The surface this nanobody covers on its target, a HicB-like antitoxin domain-containing protein from Bacillota, is made of a few strands, the loops beside them and neighbouring helices. The binder's CDR2 lies over the strands and reaches toward acidic loop residues, CDR3 meets the helices, and two aromatic framework residues rest against a loop. All structures and binding outcomes described here are computed predictions, not measurements.

Target sequence: MQKLFYPAIFHKAEEGGFWITFPDIPECMTQGDDMQQSYEMAVEALGLALASREEEKQEIPAPSEPCKFKVSDDEFCVVIEFDMLAYKKRTNSKAVKKTLSIPEWLNEEASALGINFSQVLQEALMQKVGIK

Starting nanobody: QVQLQESGGGLVQAGGSLRLSCKASGILVRDFDMTWYRQAPGKERELVALIFSNGKIYTVDSVKGRFTISRDNVQNTVYLEMNNLKPEDTAVYYCNAKNIGLRLMYWGQGTQVTVSS

The two are predicted to dock like this:
């Protein structure tokens, strides 16, 4: 299976930025605060949706032709490239447990806010090693 | 183990109202993009409404003004309030939870909504 090209519909949000849907893949949606982040999130959302379908042995839909979609004035179509092998290579990571210590006051404040510690740690580490 | 459990579906007359619930366990709904989808017999699944982890809400035009998505982070539950129901709203409604950064996505089992004319 080689490269596929799925149309995405970028919807302008009232508060700025975009939310993104994929006509061929109903579960595939995301948002971004500007064009660059929106495109990056569309690429990641598409990869998640298709990799999840493959893992669950579900059908990978054939991409629709981009020019057959009618869009309103606040929407536009963007074609998103997808390569399952490339996606798997860059996202193939195994989760590991790390036992860490943080100040008690920080633990209490973060827990009261319902913060996901693993998510925050992973995002921070990705930034430190230069992965966005 | 992660579960999304929908409830609140049923049979209702046109013009009526229903409130769907999606109770999550194994995740916090505040950390996920939560979406309601529906699928009518012989049709493709379609997005109905979504609430992103940051609280932004989007509703499709066909149900805008009639359906409202909300979440309760304390009860760890997402709701879809459906008012002025029409026969074309008849479908199985599914809850979906997605976190793109963590590469996680989960589906509920669905709940049937039937609107009689």
């Amino acid at each position: 299976m080689q490269k596929l090209f799925y149309p995405a519909i970028f919807h302008k949000a009232e508060e700025g930025g975009f939310w993104i849907t994929f006509p061929d893949i109903p579960e595939c949606m995301t948002q971004g605060d500007d064009m660059q982040q929106s495109y990056e999130m569309a690429v990641e959302a598409l990869g998640l949706a298709l990799a999840s379908r493959e893992e669950e042995k579900q059908e990978i839909p054939a991409p629709s032709e981009p020019c057959k979609f009618k869009v309103s004035d606040d929407e536009f179509c963007v074609v998103i490239e997808f390569d399952m092998l490339a996606y798997k290579k860059r996202t193939n990571s195994k989760a590991v447990k790390k036992t860490l210590s943080i100040p008690e006051w920080l633990n209490e404040e973060a827990s009261a806010l319902g913060i996901n510690f693993s998510q925050v740690l992973q995002e921070a580490l990705m930034q430190k090693v230069g992965i966005k | 183990q992660v579960q999304l459990q929908e409830s609140g579906g049923g049979l209702v007359q046109a013009g009526g109202s229903l409130r769907l619930s999606c109770k999550a366990s194994g995740i916090l709904v505040r950390d996920f993009d939560m979406t309601w989808y529906r699928q009518a017999p012989g049709k493709e699944r379609e997005l109905v409404a979504l609430i992103f982890s940051n609280g932004k809400i989007y509703t499709v035009d066909s149900v805008k003004g009639r359906f409202t998505i909300s979440r309760d982070n304390v009860q760890n539950t997402v709701y879809l309030e459906m008012n002025n129901l029409k026969p074309e709203d008849t479908a199985v409604y599914y809850c979906n939870a997605k976190n793109i950064g963590l590469r996680l996505m989960y589906w509920g089992q669905g709940t049937q909504v039937t609107v009689s004319s």

Residues are numbered sequentially along each chain, not by an antibody scheme. Each variant makes one substitution in the running best, which at first is the starting nanobody.

## Variant 1: L104I

L104I, in CDR3, scores about level with the starting design and is not kept. Leucine and isoleucine each only graze the target's Leu48, so moving the side chain's branch probably matters little. The binder's Ile100 gains a contact with target Thr30, without evident benefit.

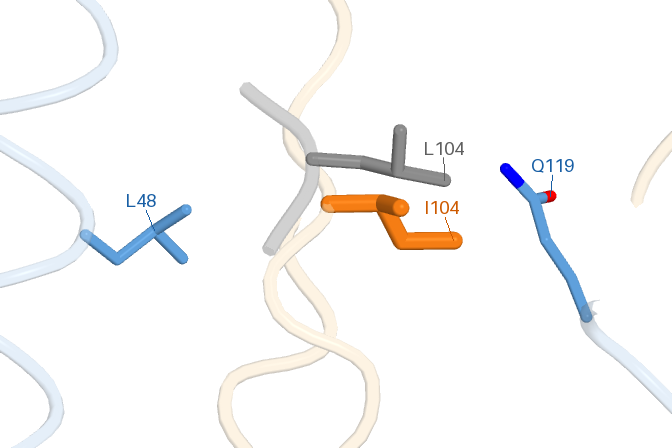
L104I, with the old side chain in gray, the new one in orange, and target Leu48 and Gln119 in blue. Dashes in these pictures mark polar contacts in a single prediction; the text counts only contacts that most of the models share.

## Variant 2: Y58W

The CDR2 substitution Y58W also leaves the score essentially unchanged. Tyrosine lies against the target's Ala13 and Trp19 and hydrogen-bonds to Glu15. The larger tryptophan keeps Trp19 and reaches Met29 but gives up the other two, apparently an even trade. The binder retains Tyr58.

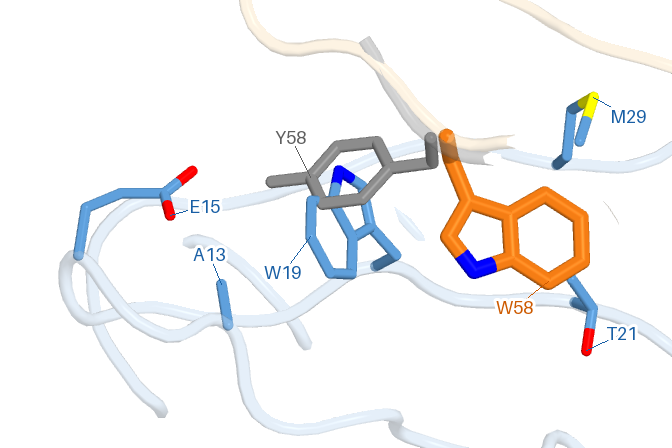
Y58W beside target Ala13, Glu15, Trp19 and Met29.

## Variant 3: T35A

With T35A in CDR1, the design scores on a par with the running best, which stands. Threonine only brushes the target's Met29, and alanine makes no lasting contact, so there seems little to lose. Elsewhere, binder Lys98 gains a hydrogen bond to the Met29 backbone, and binder Ile100 meets target Thr30.

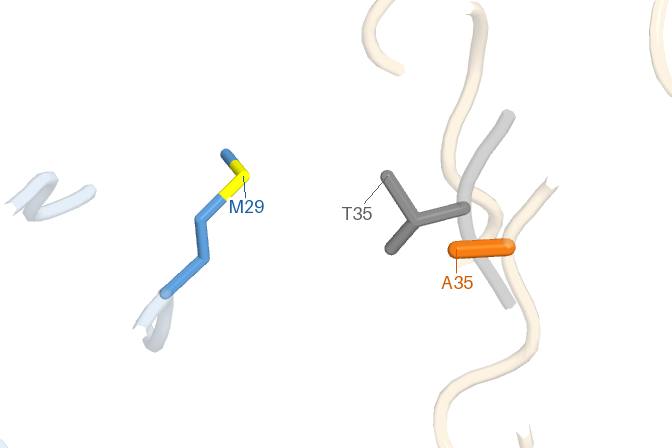
T35A next to target Met29.

## Variant 4: Y58H

Y58H scores above the starting design and becomes the running best. Histidine gives up tyrosine's contacts with the target's Ala13 and Glu15, but both rests against Trp19 and hydrogen-bonds to it. A compact polar ring may suit this spot better than a bulky aromatic one. Binder Ile100 again picks up target Thr30, though that contact has already appeared without any improvement.

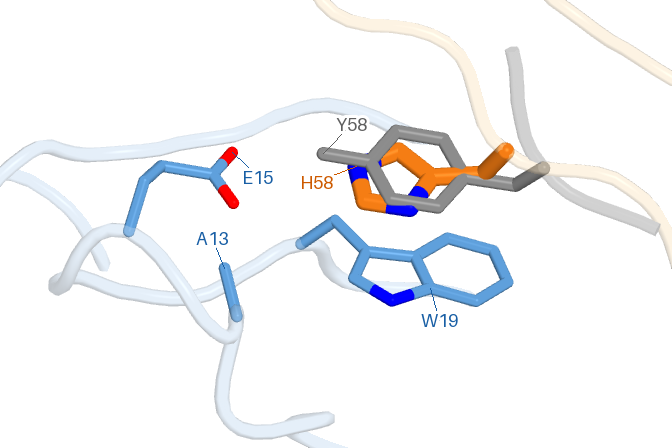
Y58H with target Ala13, Glu15 and Trp19.

## Variant 5: K56R

K56R, in CDR2, scores neither above nor below the running best. Lysine and arginine both form salt bridges with the target's Glu15 and Asp33. Arginine shifts its packing from Glu15 to Ala13 and adds hydrogen bonds to Gln31 and the Gly16 backbone. Losses elsewhere may offset these: binder Tyr37 drops its bond to the target's Glu27 backbone, and binder Ile100 leaves target Thr30. Lysine stays.

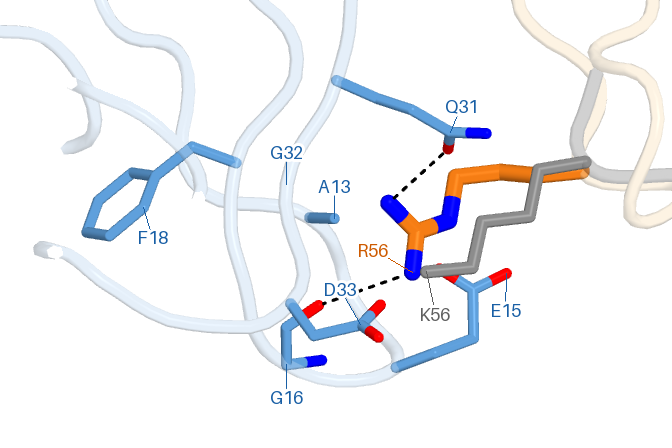
K56R among target Ala13, Glu15, Gly16, Gln31 and Asp33.

## Variant 6: R103E

Reversing a CDR3 charge with R103E scores far below the running best and is discarded. Arginine leans on the target's Thr91, whereas the shorter glutamate only skims Leu48. Beyond that lost packing, a negative charge is plausibly unwelcome on a helical surface that carries the target's Glu44 and Glu123.

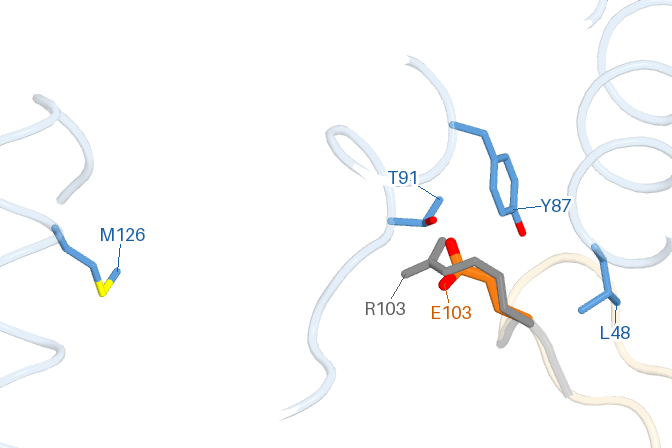
R103E with target Leu48, Tyr87, Thr91 and Met126.

## Variant 7: L102R

Next door in CDR3, L102R scores much the same as the running best and is not adopted. Leucine sits against the target's Glu123. Arginine could in principle pair with that acid, yet it finds no stable partner. The contacts do not explain why losing leucine's packing costs so little.

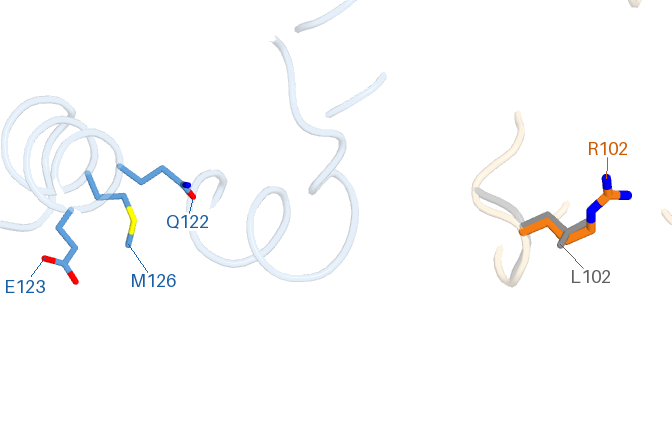
L102R near target Gln122, Glu123 and Met126.

## Variant 8: N54D

The CDR2 substitution N54D lifts the score above the running best and is carried forward with Y58H. Asparagine and aspartate are nearly the same shape, and both hydrogen-bond to the target's Gln31, so the contacts alone do not account for the gain. One possibility is that the charged carboxylate is a better acceptor for the glutamine amide.

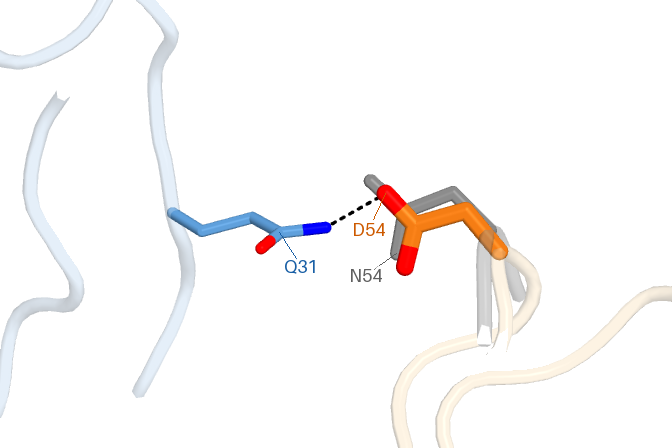
N54D beside target Gln31.

## Variant 9: F52I

F52I, also in CDR2, scores far below the running best. Phenylalanine spreads across the target's Trp19, Met29, Thr30 and Gln31, while isoleucine reaches only Gln31. Other binder residues lose contacts too: Asp54 its bond to target Gln31, Lys56 its salt bridge to target Glu15, and Met105 its contact with target Glu27. Hydrophobicity alone seems unable to replace a broad, flat ring, and Phe52 stays.

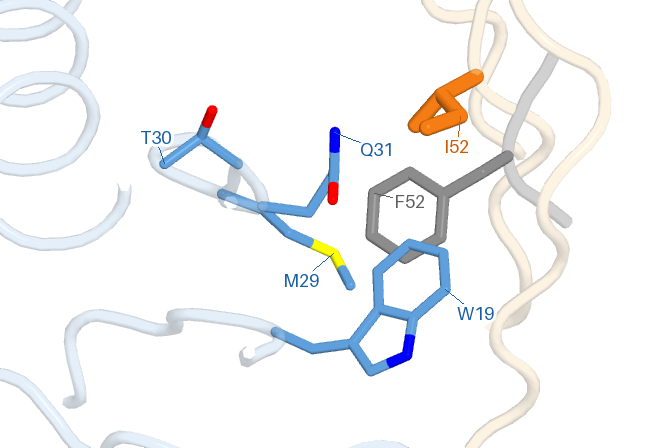
F52I over target Trp19, Met29, Thr30 and Gln31.

## Variant 10: F52Q

A polar substitution at the same site, F52Q, likewise falls far below the running best and is dropped. Glutamine touches only Gln31 of phenylalanine's four target partners. The binder also loses hydrogen bonds from Asp54 and His58, and Lys56 no longer lies against target Glu15, although binder Lys98 gains a bond to the target's Met29 backbone. A flexible amide is probably poor cover for this largely nonpolar patch.

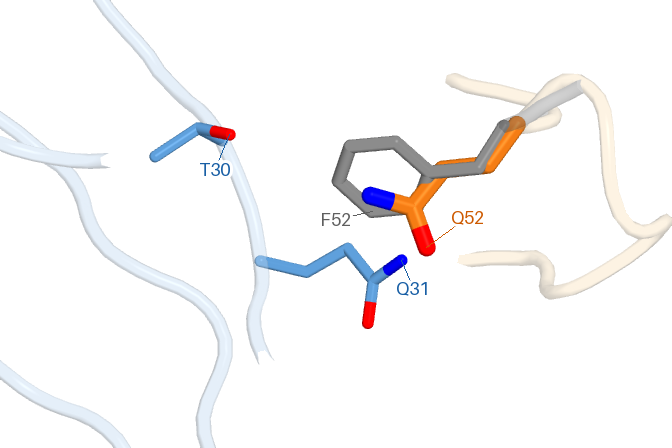
F52Q with target Thr30 and Gln31, the old binder overlaid on the new pose.

## Variant 11: F52Y

F52Y adds just a hydroxyl, yet it too scores far below the running best. Tyrosine keeps the target's Thr30 and Gln31 and even hydrogen-bonds to the Thr30 backbone, but it leaves Trp19 and Met29, and binder His58 loses its bond to Trp19. All three replacements forfeit the packing against Trp19 and Met29, which suggests that phenylalanine's fit to this nonpolar surface is what counts. It is retained.

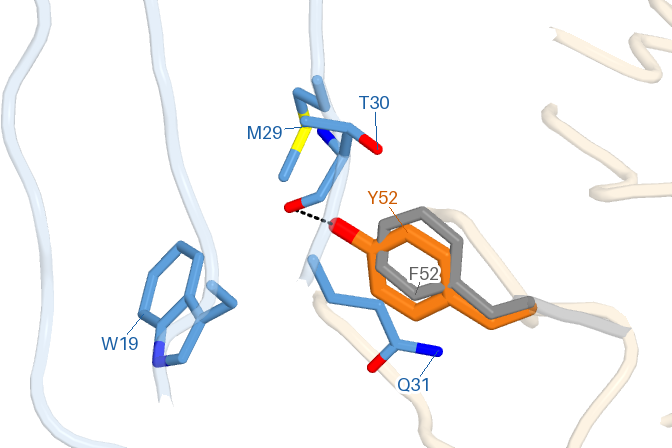
F52Y with target Trp19, Met29, Thr30 and Gln31, the old binder overlaid on the new pose.

## Variant 12: L50P

With L50P in CDR2, the design scores above the running best and takes its place. Leucine contacts the target's Trp19 and Met29, and proline only Met29. Binder Lys98 gains a hydrogen bond to the Met29 backbone, while binder Lys56 loses its salt bridge to target Glu15. These exchanges give no clear explanation, though proline's small, rigid ring may let the binder settle differently on the strands.

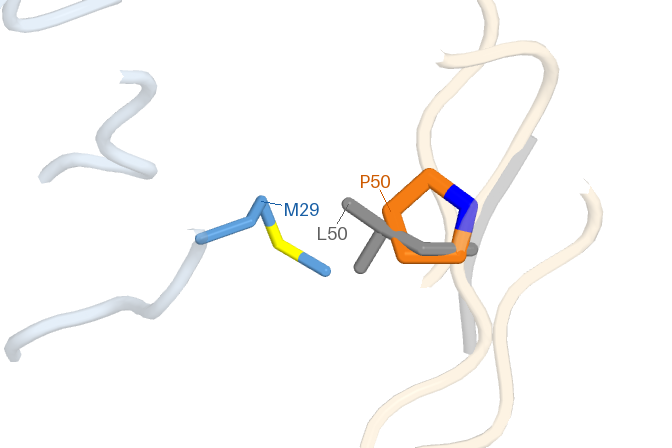
L50P beside target Met29, the old binder overlaid on the new pose.

## Variant 13: H58K

H58K roughly ties the new running best, so histidine stays. Lysine still lies along the target's Trp19 but trades the hydrogen bond to it for a salt bridge with Glu15. This position appears to accept either polar interaction from a side chain less bulky than tyrosine.

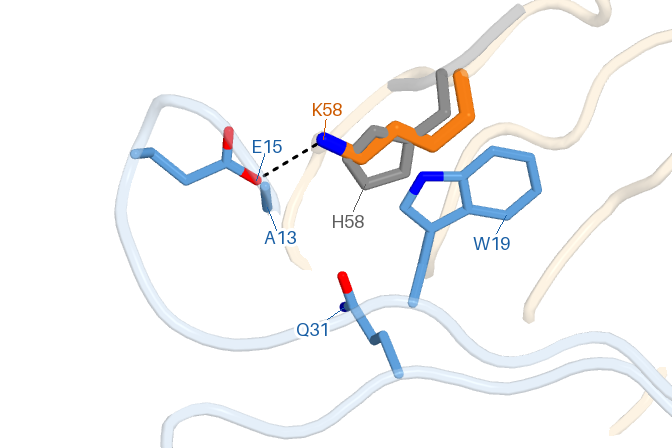
H58K with target Ala13, Glu15, Trp19 and Gln31.

## Variant 14: K56R

Tried again, now alongside the binder's Pro50 and Asp54, K56R still scores even with the running best and is set aside. Both side chains touch the target's Glu15 and form a salt bridge with Asp33, and arginine adds a hydrogen bond to Gln31. The shared positive charge probably matters more than the extra bond.

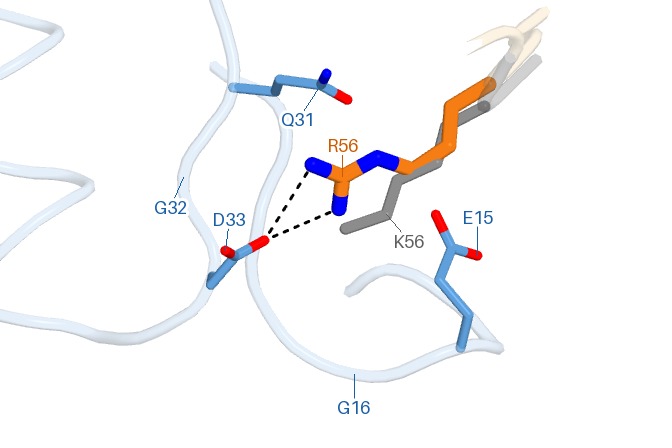
K56R near target Glu15, Gln31 and Asp33.

## Variant 15: I100N

In CDR3, I100N scores below the running best and is not kept. Isoleucine nestles among the target's Thr30, Met41, Glu44 and Ala45, where a strand meets a helix. Asparagine hydrogen-bonds to Thr30 but packs against Ala45 alone. Neither that bond nor a new salt bridge from binder Arg103 to target Glu44 seems to repay the lost nonpolar contact.

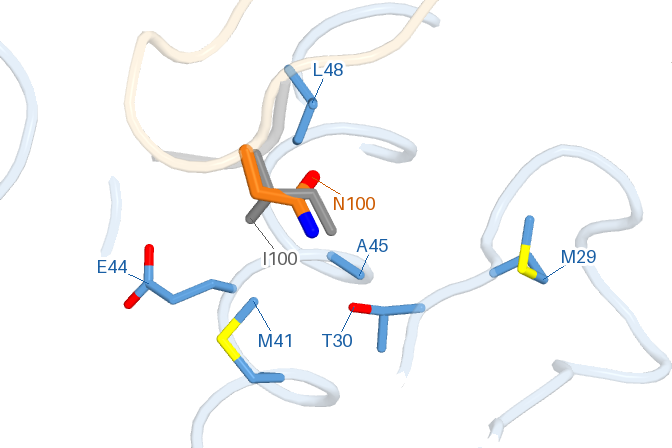
I100N among target Thr30, Met41, Glu44 and Ala45.

## What the target wants

The best design overall is L50P/N54D/Y58H, with all three substitutions in CDR2. It scores far above the start, and its interface is predicted with confidence.

Final nanobody: QVQLQESGGGLVQAGGSLRLSCKASGILVRDFDMTWYRQAPGKERELVAPIFSDGKIHTVDSVKGRFTISRDNVQNTVYLEMNNLKPEDTAVYYCNAKNIGLRLMYWGQGTQVTVSS

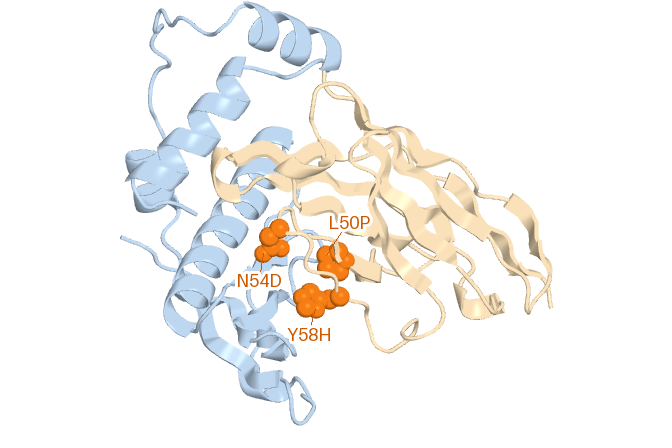
The final complex, with the target in pale blue, the binder in pale orange, and the side chains changed by L50P/N54D/Y58H as orange spheres.

The predictions favor a binder with two nonpolar anchors: Phe52 across the target's Met29, Thr30 and Gln31, and Ile100 between that strand and the helix bearing Met41. Around them, they favor proline at binder position 50, aspartate at 54 facing target Gln31, and histidine or lysine at 58 against target Trp19. Lysine and arginine serve equally at 56, opposite target Asp33. The binder's Tyr37, Lys98 and Trp107 hold the target's Glu27 loop in the model, though no variant tests them.

The changes to avoid are an aliphatic, amide or hydroxyl-bearing replacement for Phe52, a small polar residue in place of Ile100, and an acid in place of Arg103. Binder positions 35, 102 and 104 tolerate the one substitution tried at each. On this surface, the predictions favor keeping the anchors' packing over trading it for a new hydrogen bond.